Student: The target is the Mrr-like N-terminal domain of a restriction system protein from a Poribacteria bacterium.
Target sequence: MNQARLPTKAQLEDKIIEVLLKNRLKNGRDAYMSGPNIGRKIGTYRQPYNTRASDPLSRIHYDILRRLKNEGRVEHSERIGWRLTETEYNGLTLNE
Starting binder: NLQQLREDFEEEEEEEAAEEAEEANKPVTEQDLIESAGSFIENISLFLKAPSPEEAEIYLRRVIRLGERLLRRIRRFLAQNA

Backbone model:
Amino acid sequence: MNQARLPTKAQLEDKIIEVLLKNRLKNGRDAYMSGPNIGRKIGTYRQPYNTRASDPLSRIHYDILRRLKNEGRVEHSERIGWRLTETEYNGLTLNE
Amino acid sequence: NLQQLREDFEEEEEEEAAEEAEEANKPVTEQDLIESAGSFIENISLFLKAPSPEEAEIYLRRVIRLGERLLRRIRRFLAQNA
């Protein structure tokens, strides 16, 4: 059983940053990724369409995304999705 | 599938409503309006490109809700600058 191997918030944050970086590198500067797609890509999205009231762990990536947004590391466009800010992208790619 | 699309949109709406509530304590800027209008325009494009009438309906509902949100932001912006 893999239930005892749930990633830490720090590991989830690293995966979110990696997923958004890959999305920008593949699809360009203007590319966003939706919250539900981020959840699916990082593996915390256990029951995406039937867990609204009773499974807060399937929504943990939104807590992380909001914190990253408050830190200026990601940005959100309504109904489009999330992407790295230019500042965060530049920090991740300074040794280009 | 259509069921996944509906559920994804409902999830996004819930998280965006929570975000909007947090933003209610902050002033609305011109940049906020520009970005909100950009999202609205992009979702109209998604509606126009929808591969089926069923998907088009779902995207149109998103467009309507985004338009209502944009209107709320415009009204707040005008009130701040009165």
């Amino acid at each position: 059983m893999n239930q005892a191997r749930l990633p830490t918030k720090a590991q989830l944050e690293d995966k979110i940053i990696e997923v958004l970086l890959k999305n920008r590198l593949k699809n360009g500067r203007d590319a966003y990724m939706s919250g539900p797609n981020i959840g699916r890509k990082i593996g915390t999205y256990r029951q995406p369409y039937n867990t609204r009231a009773s499974d807060p762990l399937s929504r943990i990536h939104y807590d992380i995304l909001r914190r990253l947004k408050n830190e200026g590391r990601v940005e959100h466009s309504e109904r489009i999705g999330w992407r790295l800010t230019e500042t965060e992208y530049n920090g991740l790619t300074l040794n280009e | 599938n259509l069921q996944q699309l509906r559920e994804d949109f409902e999830e996004e709406e819930e998280e965006e409503a929570a975000e909007e509530a947090e933003e209610a304590n902050k002033p609305v800027t011109e940049q906020d309006l520009i970005e909100s209008a950009g999202s609205f325009i992009e979702n109209i494009s998604l509606f126009l490109k929808a591969p089926s009438p069923e998907e088009a309906e779902i995207y149109l509902r998103r467009v309507i809700r985004l338009g209502e949100r944009l209107l709320r932001r415009i009204r707040r912006f005008l009130a701040q600058n009165a």
Every structure and every outcome discussed here is a model's prediction, not a laboratory measurement. The first mutant has glutamine in place of Glu12, in the binder's first helix. How does it compare with the starting design?

Tutor: Computed binding goes down, so the starting design remains the current lead. Glu12 packs against the target's Pro36 there. For the mutant, the model finds no placement firm enough to read contacts from. The substitution removes a negative charge at nearly constant size, but the old contact is not a charged one, so the contacts don't explain the drop.

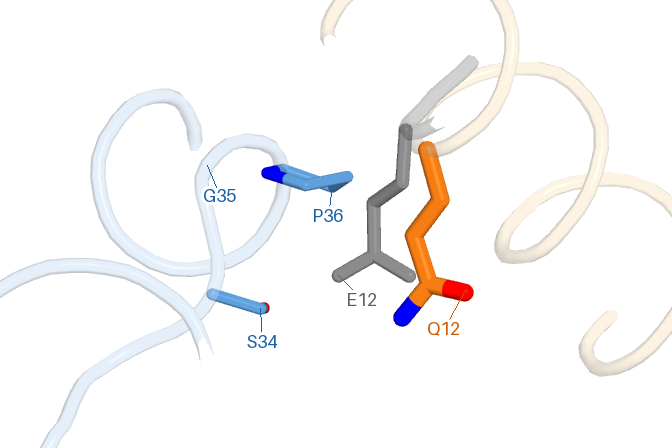
Glutamine in place of Glu12, with the old side chain in gray, the new one in orange and the target's Ser34, Gly35 and Pro36 in blue. Each close-up shows one of several predicted models, with close polar atoms joined by dashes; the text follows the consensus of the predictions, so the two can differ.

Student: The next mutant carries two substitutions: alanine in place of Glu14 in the first helix, and valine in place of Ser39 in the second. What happens?

Tutor: Predicted binding stays about level, and the current lead is kept. Glu14 forms salt bridges with the target's Arg52 and Arg59, while Ala14 has only a faint contact with Arg59. Ser39 gives up a hydrogen bond to the backbone of the target's Glu78, and Val39 packs on Arg79 instead. Meanwhile the binder's Asp8 and Glu11 both pick up salt bridges with Arg52. Neighboring acids may be covering for the lost charge, though the two substitutions can't be judged separately.

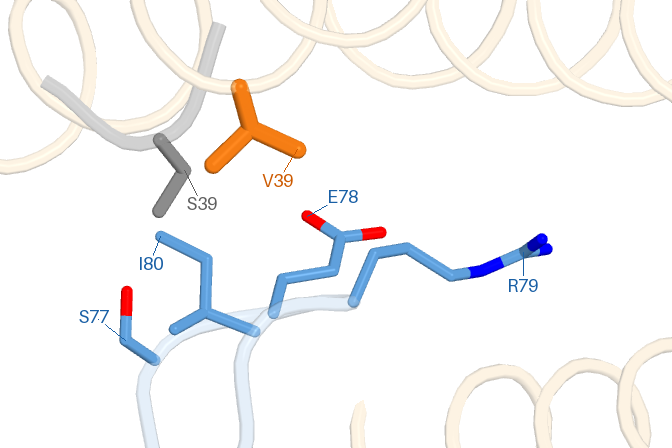
Valine in place of Ser39, with the target's Ser77, Glu78, Arg79 and Ile80.

Student: Now aspartate in place of Gln4, near the start of the first helix. Does the current lead change?

Tutor: No, this substitution is predicted to diminish binding. Gln4 packs on the target's Tyr49, and the mutant has no reliable modelled pose to compare. Aspartate is shorter, so it may not reach that tyrosine as well, but this is only a tentative reading.

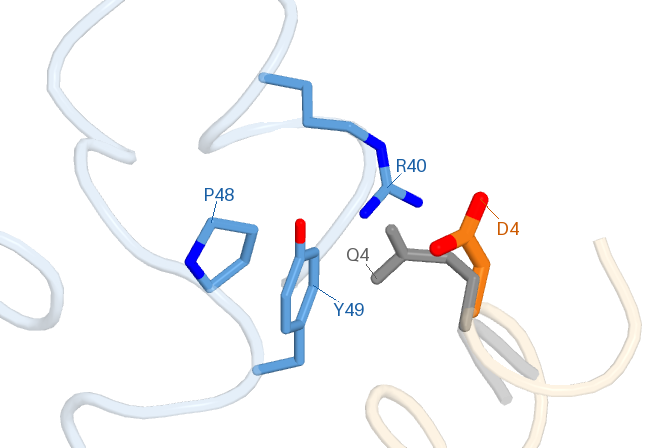
Aspartate in place of Gln4, laid onto the earlier design's pose, with the target's Arg40, Pro48 and Tyr49.

Student: What about arginine in place of the same Gln4?

Tutor: Computed binding is essentially unchanged, and the current lead stands. The packing on Tyr49 is gone, and Arg4 now lies close to the target's Arg40. Two positive charges near each other should repel, which may cancel whatever the longer side chain offers.

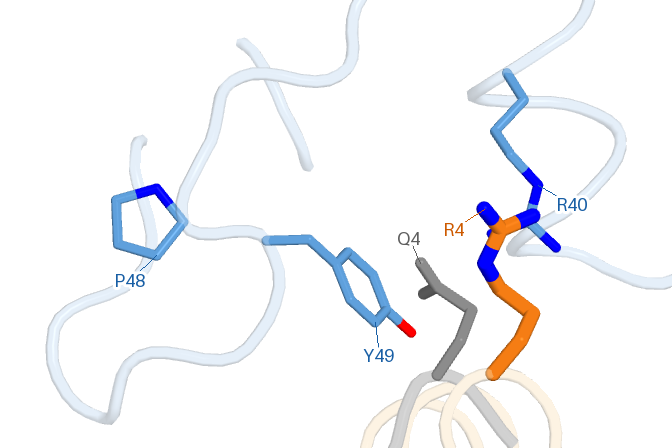
Arginine in place of Gln4, with the target's Arg40, Pro48 and Tyr49.

Student: The following mutant pairs leucine in place of Gln4 with asparagine in place of Glu12. Where does it land?

Tutor: It lands below the current lead in predicted binding and is not carried forward. Before the change, Gln4 packs on Tyr49 and Glu12 on Pro36. Afterward there is no dependable pose, so neither new side chain can be assigned a contact. Both replacements are shorter than what they replace, which may weaken the reach to the target, but the pair doesn't reveal which one matters.

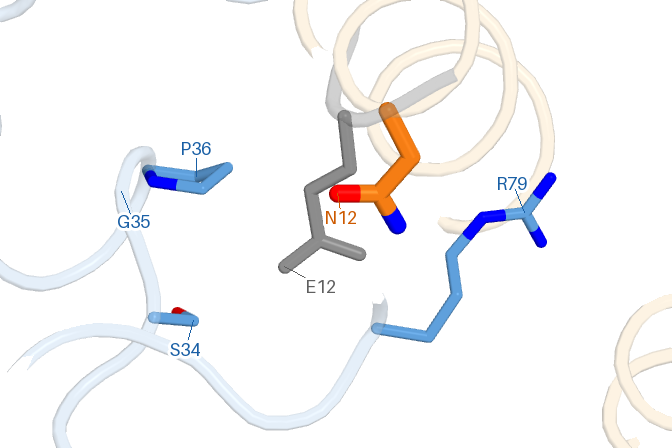
Asparagine in place of Glu12, laid onto the earlier design's pose, with the target's Ser34, Gly35, Pro36 and Arg79.

Student: Next, arginine in place of Glu16 in the first helix, together with serine in place of Arg62 in the third. What is the result?

Tutor: The pair is predicted to diminish binding, so the current lead stays. Glu16 packs on the target's Glu78 and Arg79 and forms a salt bridge with Arg79. Arg62 also packs on Arg79 and hydrogen-bonds to its backbone. The model can't place the mutant confidently. An arginine at position 16 would replace attraction to Arg79 with repulsion, a plausible cause, but the serine may contribute too.

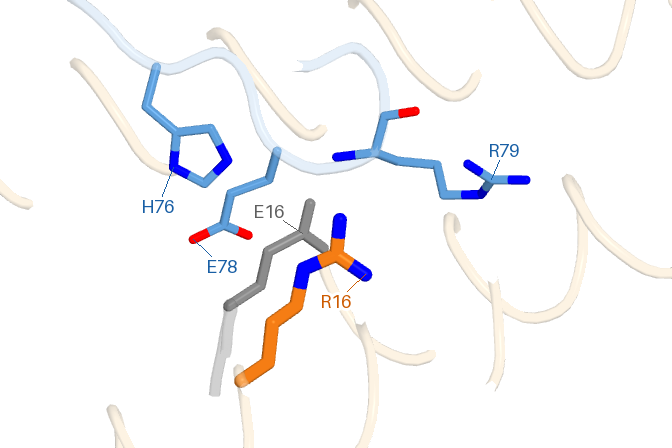
Arginine in place of Glu16, with the target's His76, Glu78 and Arg79.

Student: Then glutamate in place of Phe9, again in the first helix. How does that fare?

Tutor: Computed binding goes up by a large margin, and this mutant becomes the current lead. Phe9 has no lasting contact with the target, whereas Glu9 forms a salt bridge with Arg79. Elsewhere, the binder's Glu7 gains a salt bridge with Arg46, and Glu12 now packs on and hydrogen-bonds to Tyr62. Glu11 loses its hydrogen bond to Tyr45. The likely reason for the rise is that a negative charge has replaced an idle hydrophobic ring beside a positive target residue.

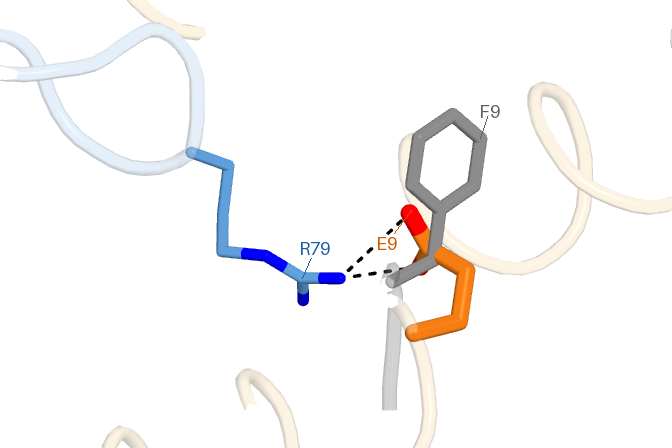
Glutamate in place of Phe9, with the target's Arg79.

Student: With that background, glutamine in place of Glu12 is tried again. What does the prediction say?

Tutor: Binding is again predicted to fall, and the current lead is retained. Glu12 packs on Pro36, Tyr62 and Arg79 and hydrogen-bonds to Tyr62. Gln12 keeps all of that except the packing on Tyr62. Away from the site, Glu11 gains packing on Tyr45, while Glu7 loses its salt bridge with Arg46 and Asn43 its packing on Ile80. Glu19 also moves away from the like-charged Glu78. With gains and losses this mixed, the contacts don't settle the cause.

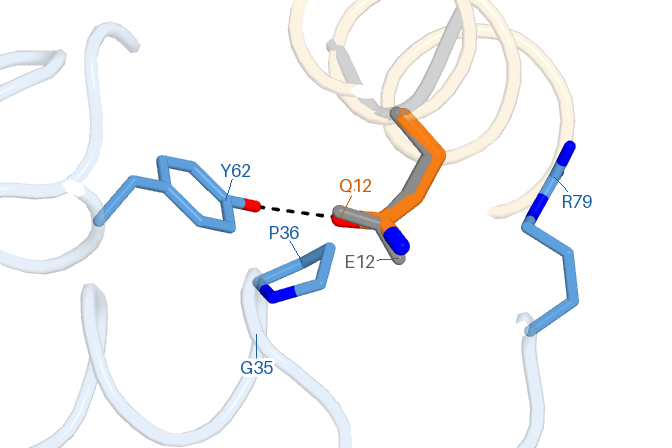
Glutamine in place of Glu12, with the target's Gly35, Pro36, Tyr62 and Arg79.

Student: Now alanine in place of Ser39, on its own, in the second helix. Any effect?

Tutor: Hardly any: computed binding holds steady and the current lead doesn't move. Ser39 packs on the target's Glu78, and so does Ala39. In this background the serine's hydroxyl makes no hydrogen bond to the target, so little seems to be lost with it.

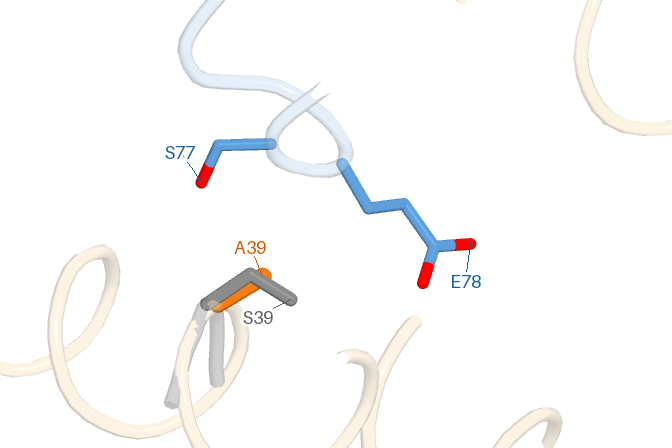
Alanine in place of Ser39, with the target's Ser77 and Glu78.

Student: Next is phenylalanine in place of Glu15, in the first helix. Does it beat the current lead?

Tutor: It comes out about equal in predicted binding, so the current lead remains. Glu15 forms salt bridges with Arg59 and Arg66 and packs on Tyr62. Phe15 gives up the salt bridges but packs on Tyr62, His76 and Trp82. Around it, Glu10 gains a salt bridge with Arg46, Glu11 trades contacts with Pro36 and Tyr62 for packing on Tyr45, Glu16 packs on Arg79, and Glu19 is no longer near Glu78. Aromatic packing may be making up for the missing charge.

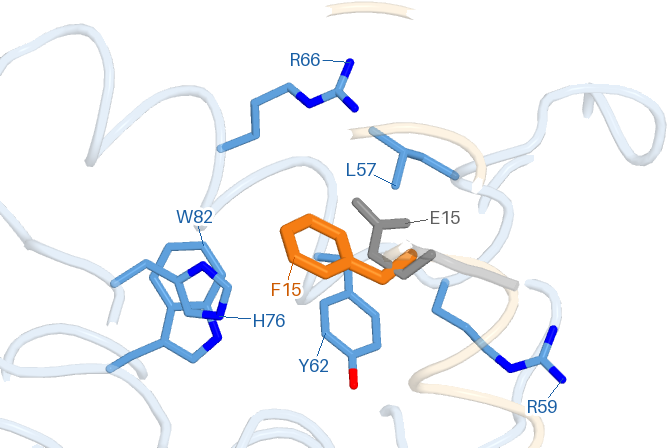
Phenylalanine in place of Glu15, with the target's Leu57, Arg59, Tyr62, Arg66, His76 and Trp82.

Student: The next mutant puts lysine in place of Ala18 in the first helix and alanine in place of Ser39 in the second. What then?

Tutor: This pair is predicted to boost binding, and it becomes the current lead. That is hard to read from the contacts. Ala18 only grazes Arg59, while Lys18 sits near it with the same positive charge, normally a drawback. Ala39 packs on Glu78 as Ser39 does. Glu7 loses its salt bridge with Arg46 and Asn43 its packing on Ile80, though Glu19 is also freed from its like-charged neighbor Glu78. Since alanine at position 39 alone leaves this same background level, the gain seems to need the lysine, for reasons the contacts don't show.

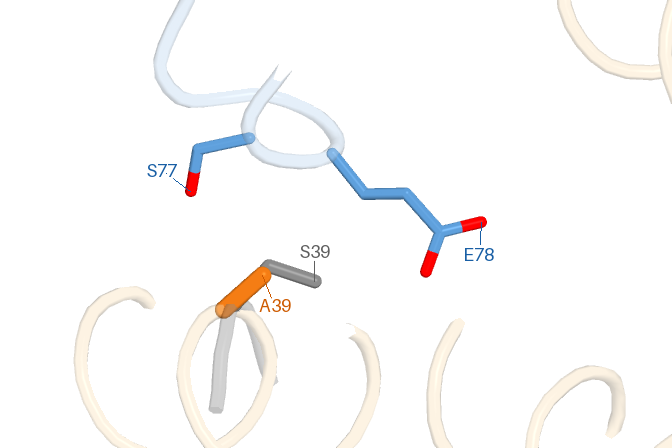
Alanine in place of Ser39, with the target's Ser77 and Glu78.

Student: Glutamine in place of Glu12 comes up once more, now on this background. Where does it end up?

Tutor: Here computed binding goes up, and the mutant becomes the current lead. Gln12 keeps its packing on Pro36 and Arg79 but loses both contacts with Tyr62. Glu16 gains packing on His76 and Glu78 and a hydrogen bond to the backbone of Arg79, while Arg62 loses its own bond to that backbone. Lys18 and Arg65 are no longer close to like-charged target arginines. Those shifts may outweigh the loss at Tyr62, but the same substitution is predicted to hurt in both earlier backgrounds, so its value depends on its surroundings.

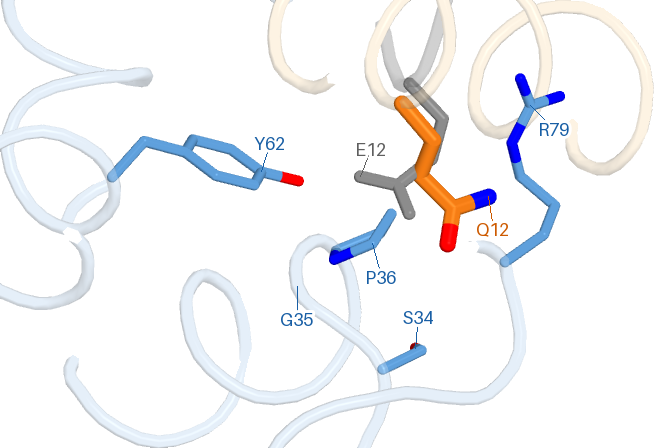
Glutamine in place of Glu12, with the target's Ser34, Gly35, Pro36, Tyr62 and Arg79.

Student: What about glycine in place of Glu15?

Tutor: Computed binding drops steeply, and the current lead is unchanged. Glu15 packs on Arg59 and Tyr62 and forms salt bridges with Arg59 and Arg66. The mutant has no pose the model trusts. Glycine has no side chain to supply either charge or packing, which probably accounts for much of the loss.

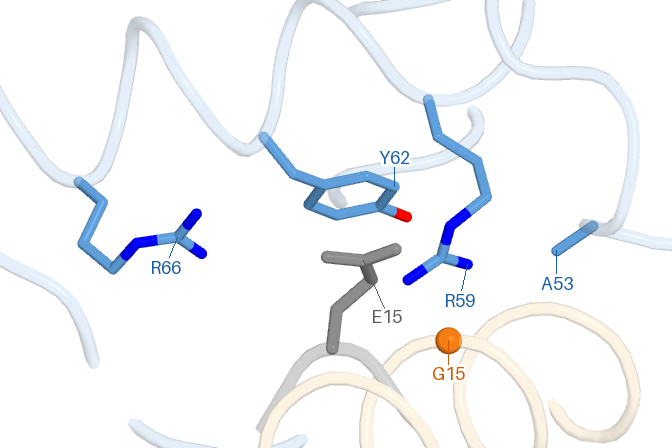
Glycine in place of Glu15, with the target's Ala53, Arg59, Tyr62 and Arg66.

Student: And arginine in place of Gln4, revisited on the current lead?

Tutor: Predicted binding barely shifts, so the current lead is kept. Gln4 now packs on Arg40 and hydrogen-bonds to it. Arg4 keeps the packing but replaces the hydrogen bond with a like-charge approach. As before, a longer side chain and some repulsion may roughly cancel out.

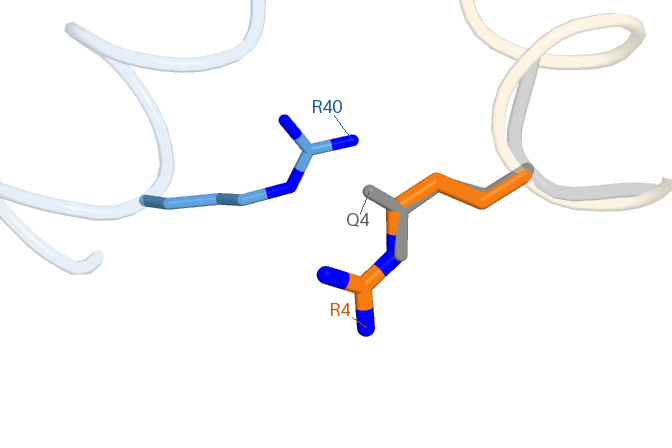
Arginine in place of Gln4, with the target's Arg40.

Student: Next, phenylalanine in place of Asp8, in the first helix. What is the outcome?

Tutor: A severe predicted loss of binding, and the current lead stays. Asp8 packs on Pro36 and forms salt bridges with both Arg40 and Arg52. No confident placement survives the substitution. Phenylalanine carries no charge to pair with two arginines, which is the likeliest reason.

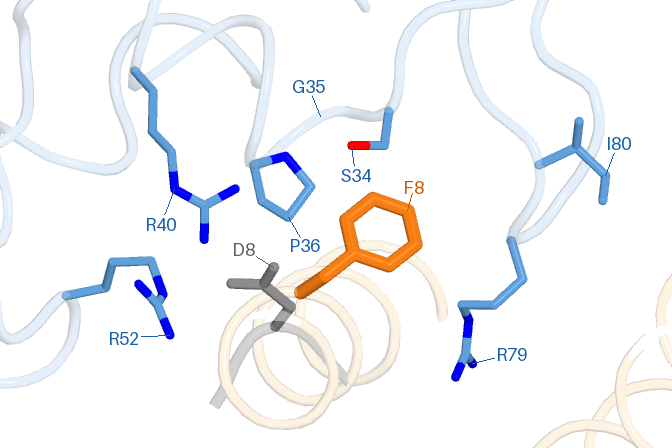
Phenylalanine in place of Asp8, laid onto the earlier design's pose, with the target's Ser34, Gly35, Pro36, Arg40, Arg52, Arg79 and Ile80.

Student: Then alanine in place of both Glu11 and Glu22, in the first helix. How does this one do?

Tutor: It is predicted to diminish binding greatly, and the current lead is not replaced. Glu11 packs on Pro36, Arg52, Arg59 and Tyr62, hydrogen-bonds to Tyr45 and Tyr62, and forms a salt bridge with Arg52. Ala11 keeps only slight contact with Tyr45 and Arg59. Glu22 loses its salt bridge with Arg66, and Glu19 its packing on His76. Asp8 gains a hydrogen bond to Tyr45 and Leu66 packs on Arg79, but Glu15 now sits near the like-charged Asp63. Losing two negative charges facing arginines fits the drop, though the two can't be weighed separately.

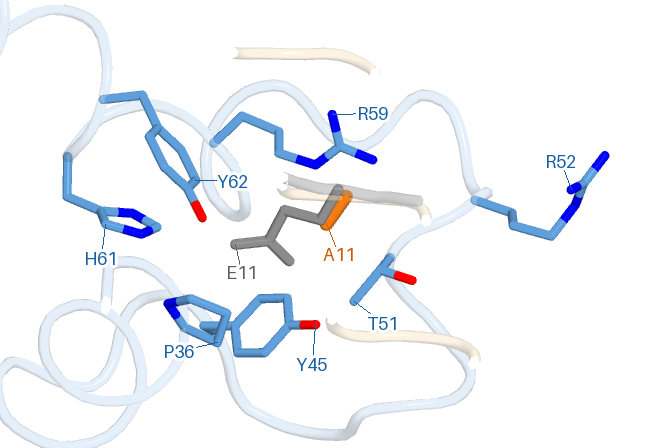
Alanine in place of Glu11, with the target's Pro36, Tyr45, Thr51, Arg52, Arg59, His61 and Tyr62.

Student: Which design is the best overall, then?

Tutor: It is the current lead as it now stands, with glutamate at position 9, glutamine at 12, lysine at 18 and alanine at 39. Its computed binding is far better than the starting design's.
Final design: NLQQLREDEEEQEEEEAKEEAEEANKPVTEQDLIESAGAFIENISLFLKAPSPEEAEIYLRRVIRLGERLLRRIRRFLAQNA

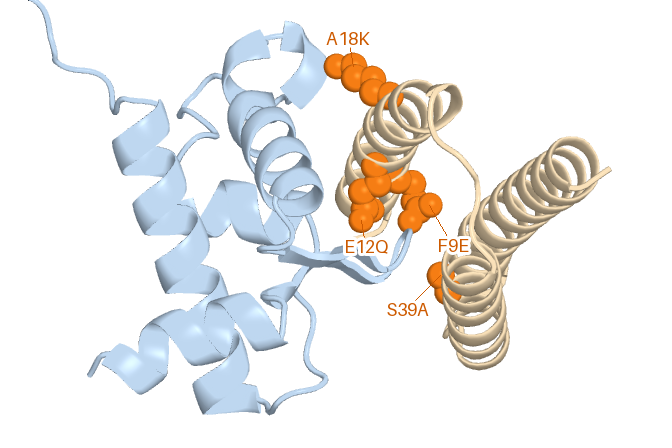
The whole final complex, with the target in pale blue, the binder in pale orange and the side chains that differ from the start as orange spheres.

Student: What does this target want from a binder?

Tutor: Above all, the predictions favor a first helix rich in acids, because the target's face is crowded with arginines. In the final model, Asp8 pairs with Arg40 and Arg52, Glu9 and Glu16 with Arg79, Glu11 with Arg52, and Glu15 with Arg59 and Arg66. Farther along, Glu19 and Glu23 reach Lys69, and Glu22 reaches Arg66. The target's Glu78 calls for the opposite charge, which Arg69 and Arg73 supply from the third helix.

Student: Which of those positions have the clearest support?

Tutor: Position 9 favors glutamate over phenylalanine, and position 8 favors aspartate over phenylalanine. Position 15 needs a side chain with something to offer: glutamate and phenylalanine come out level, while glycine is very costly. Glu11 and Glu22 are best kept together, since they were only removed as a pair. The same caution covers Glu16 and Arg62.

Student: And where is there freedom?

Tutor: Position 39 accepts serine or alanine equally well. Position 4 takes glutamine or arginine, but aspartate is disfavored, and leucine was seen only in a losing pair. Glu14 may be dispensable, though its alanine was tested only alongside Val39. Position 12 needs testing in each new background, and Lys18 looks helpful without a clear reason. What to avoid is putting positive charge against the arginines, or trading an acid that pairs with them for a side chain that offers nothing in return.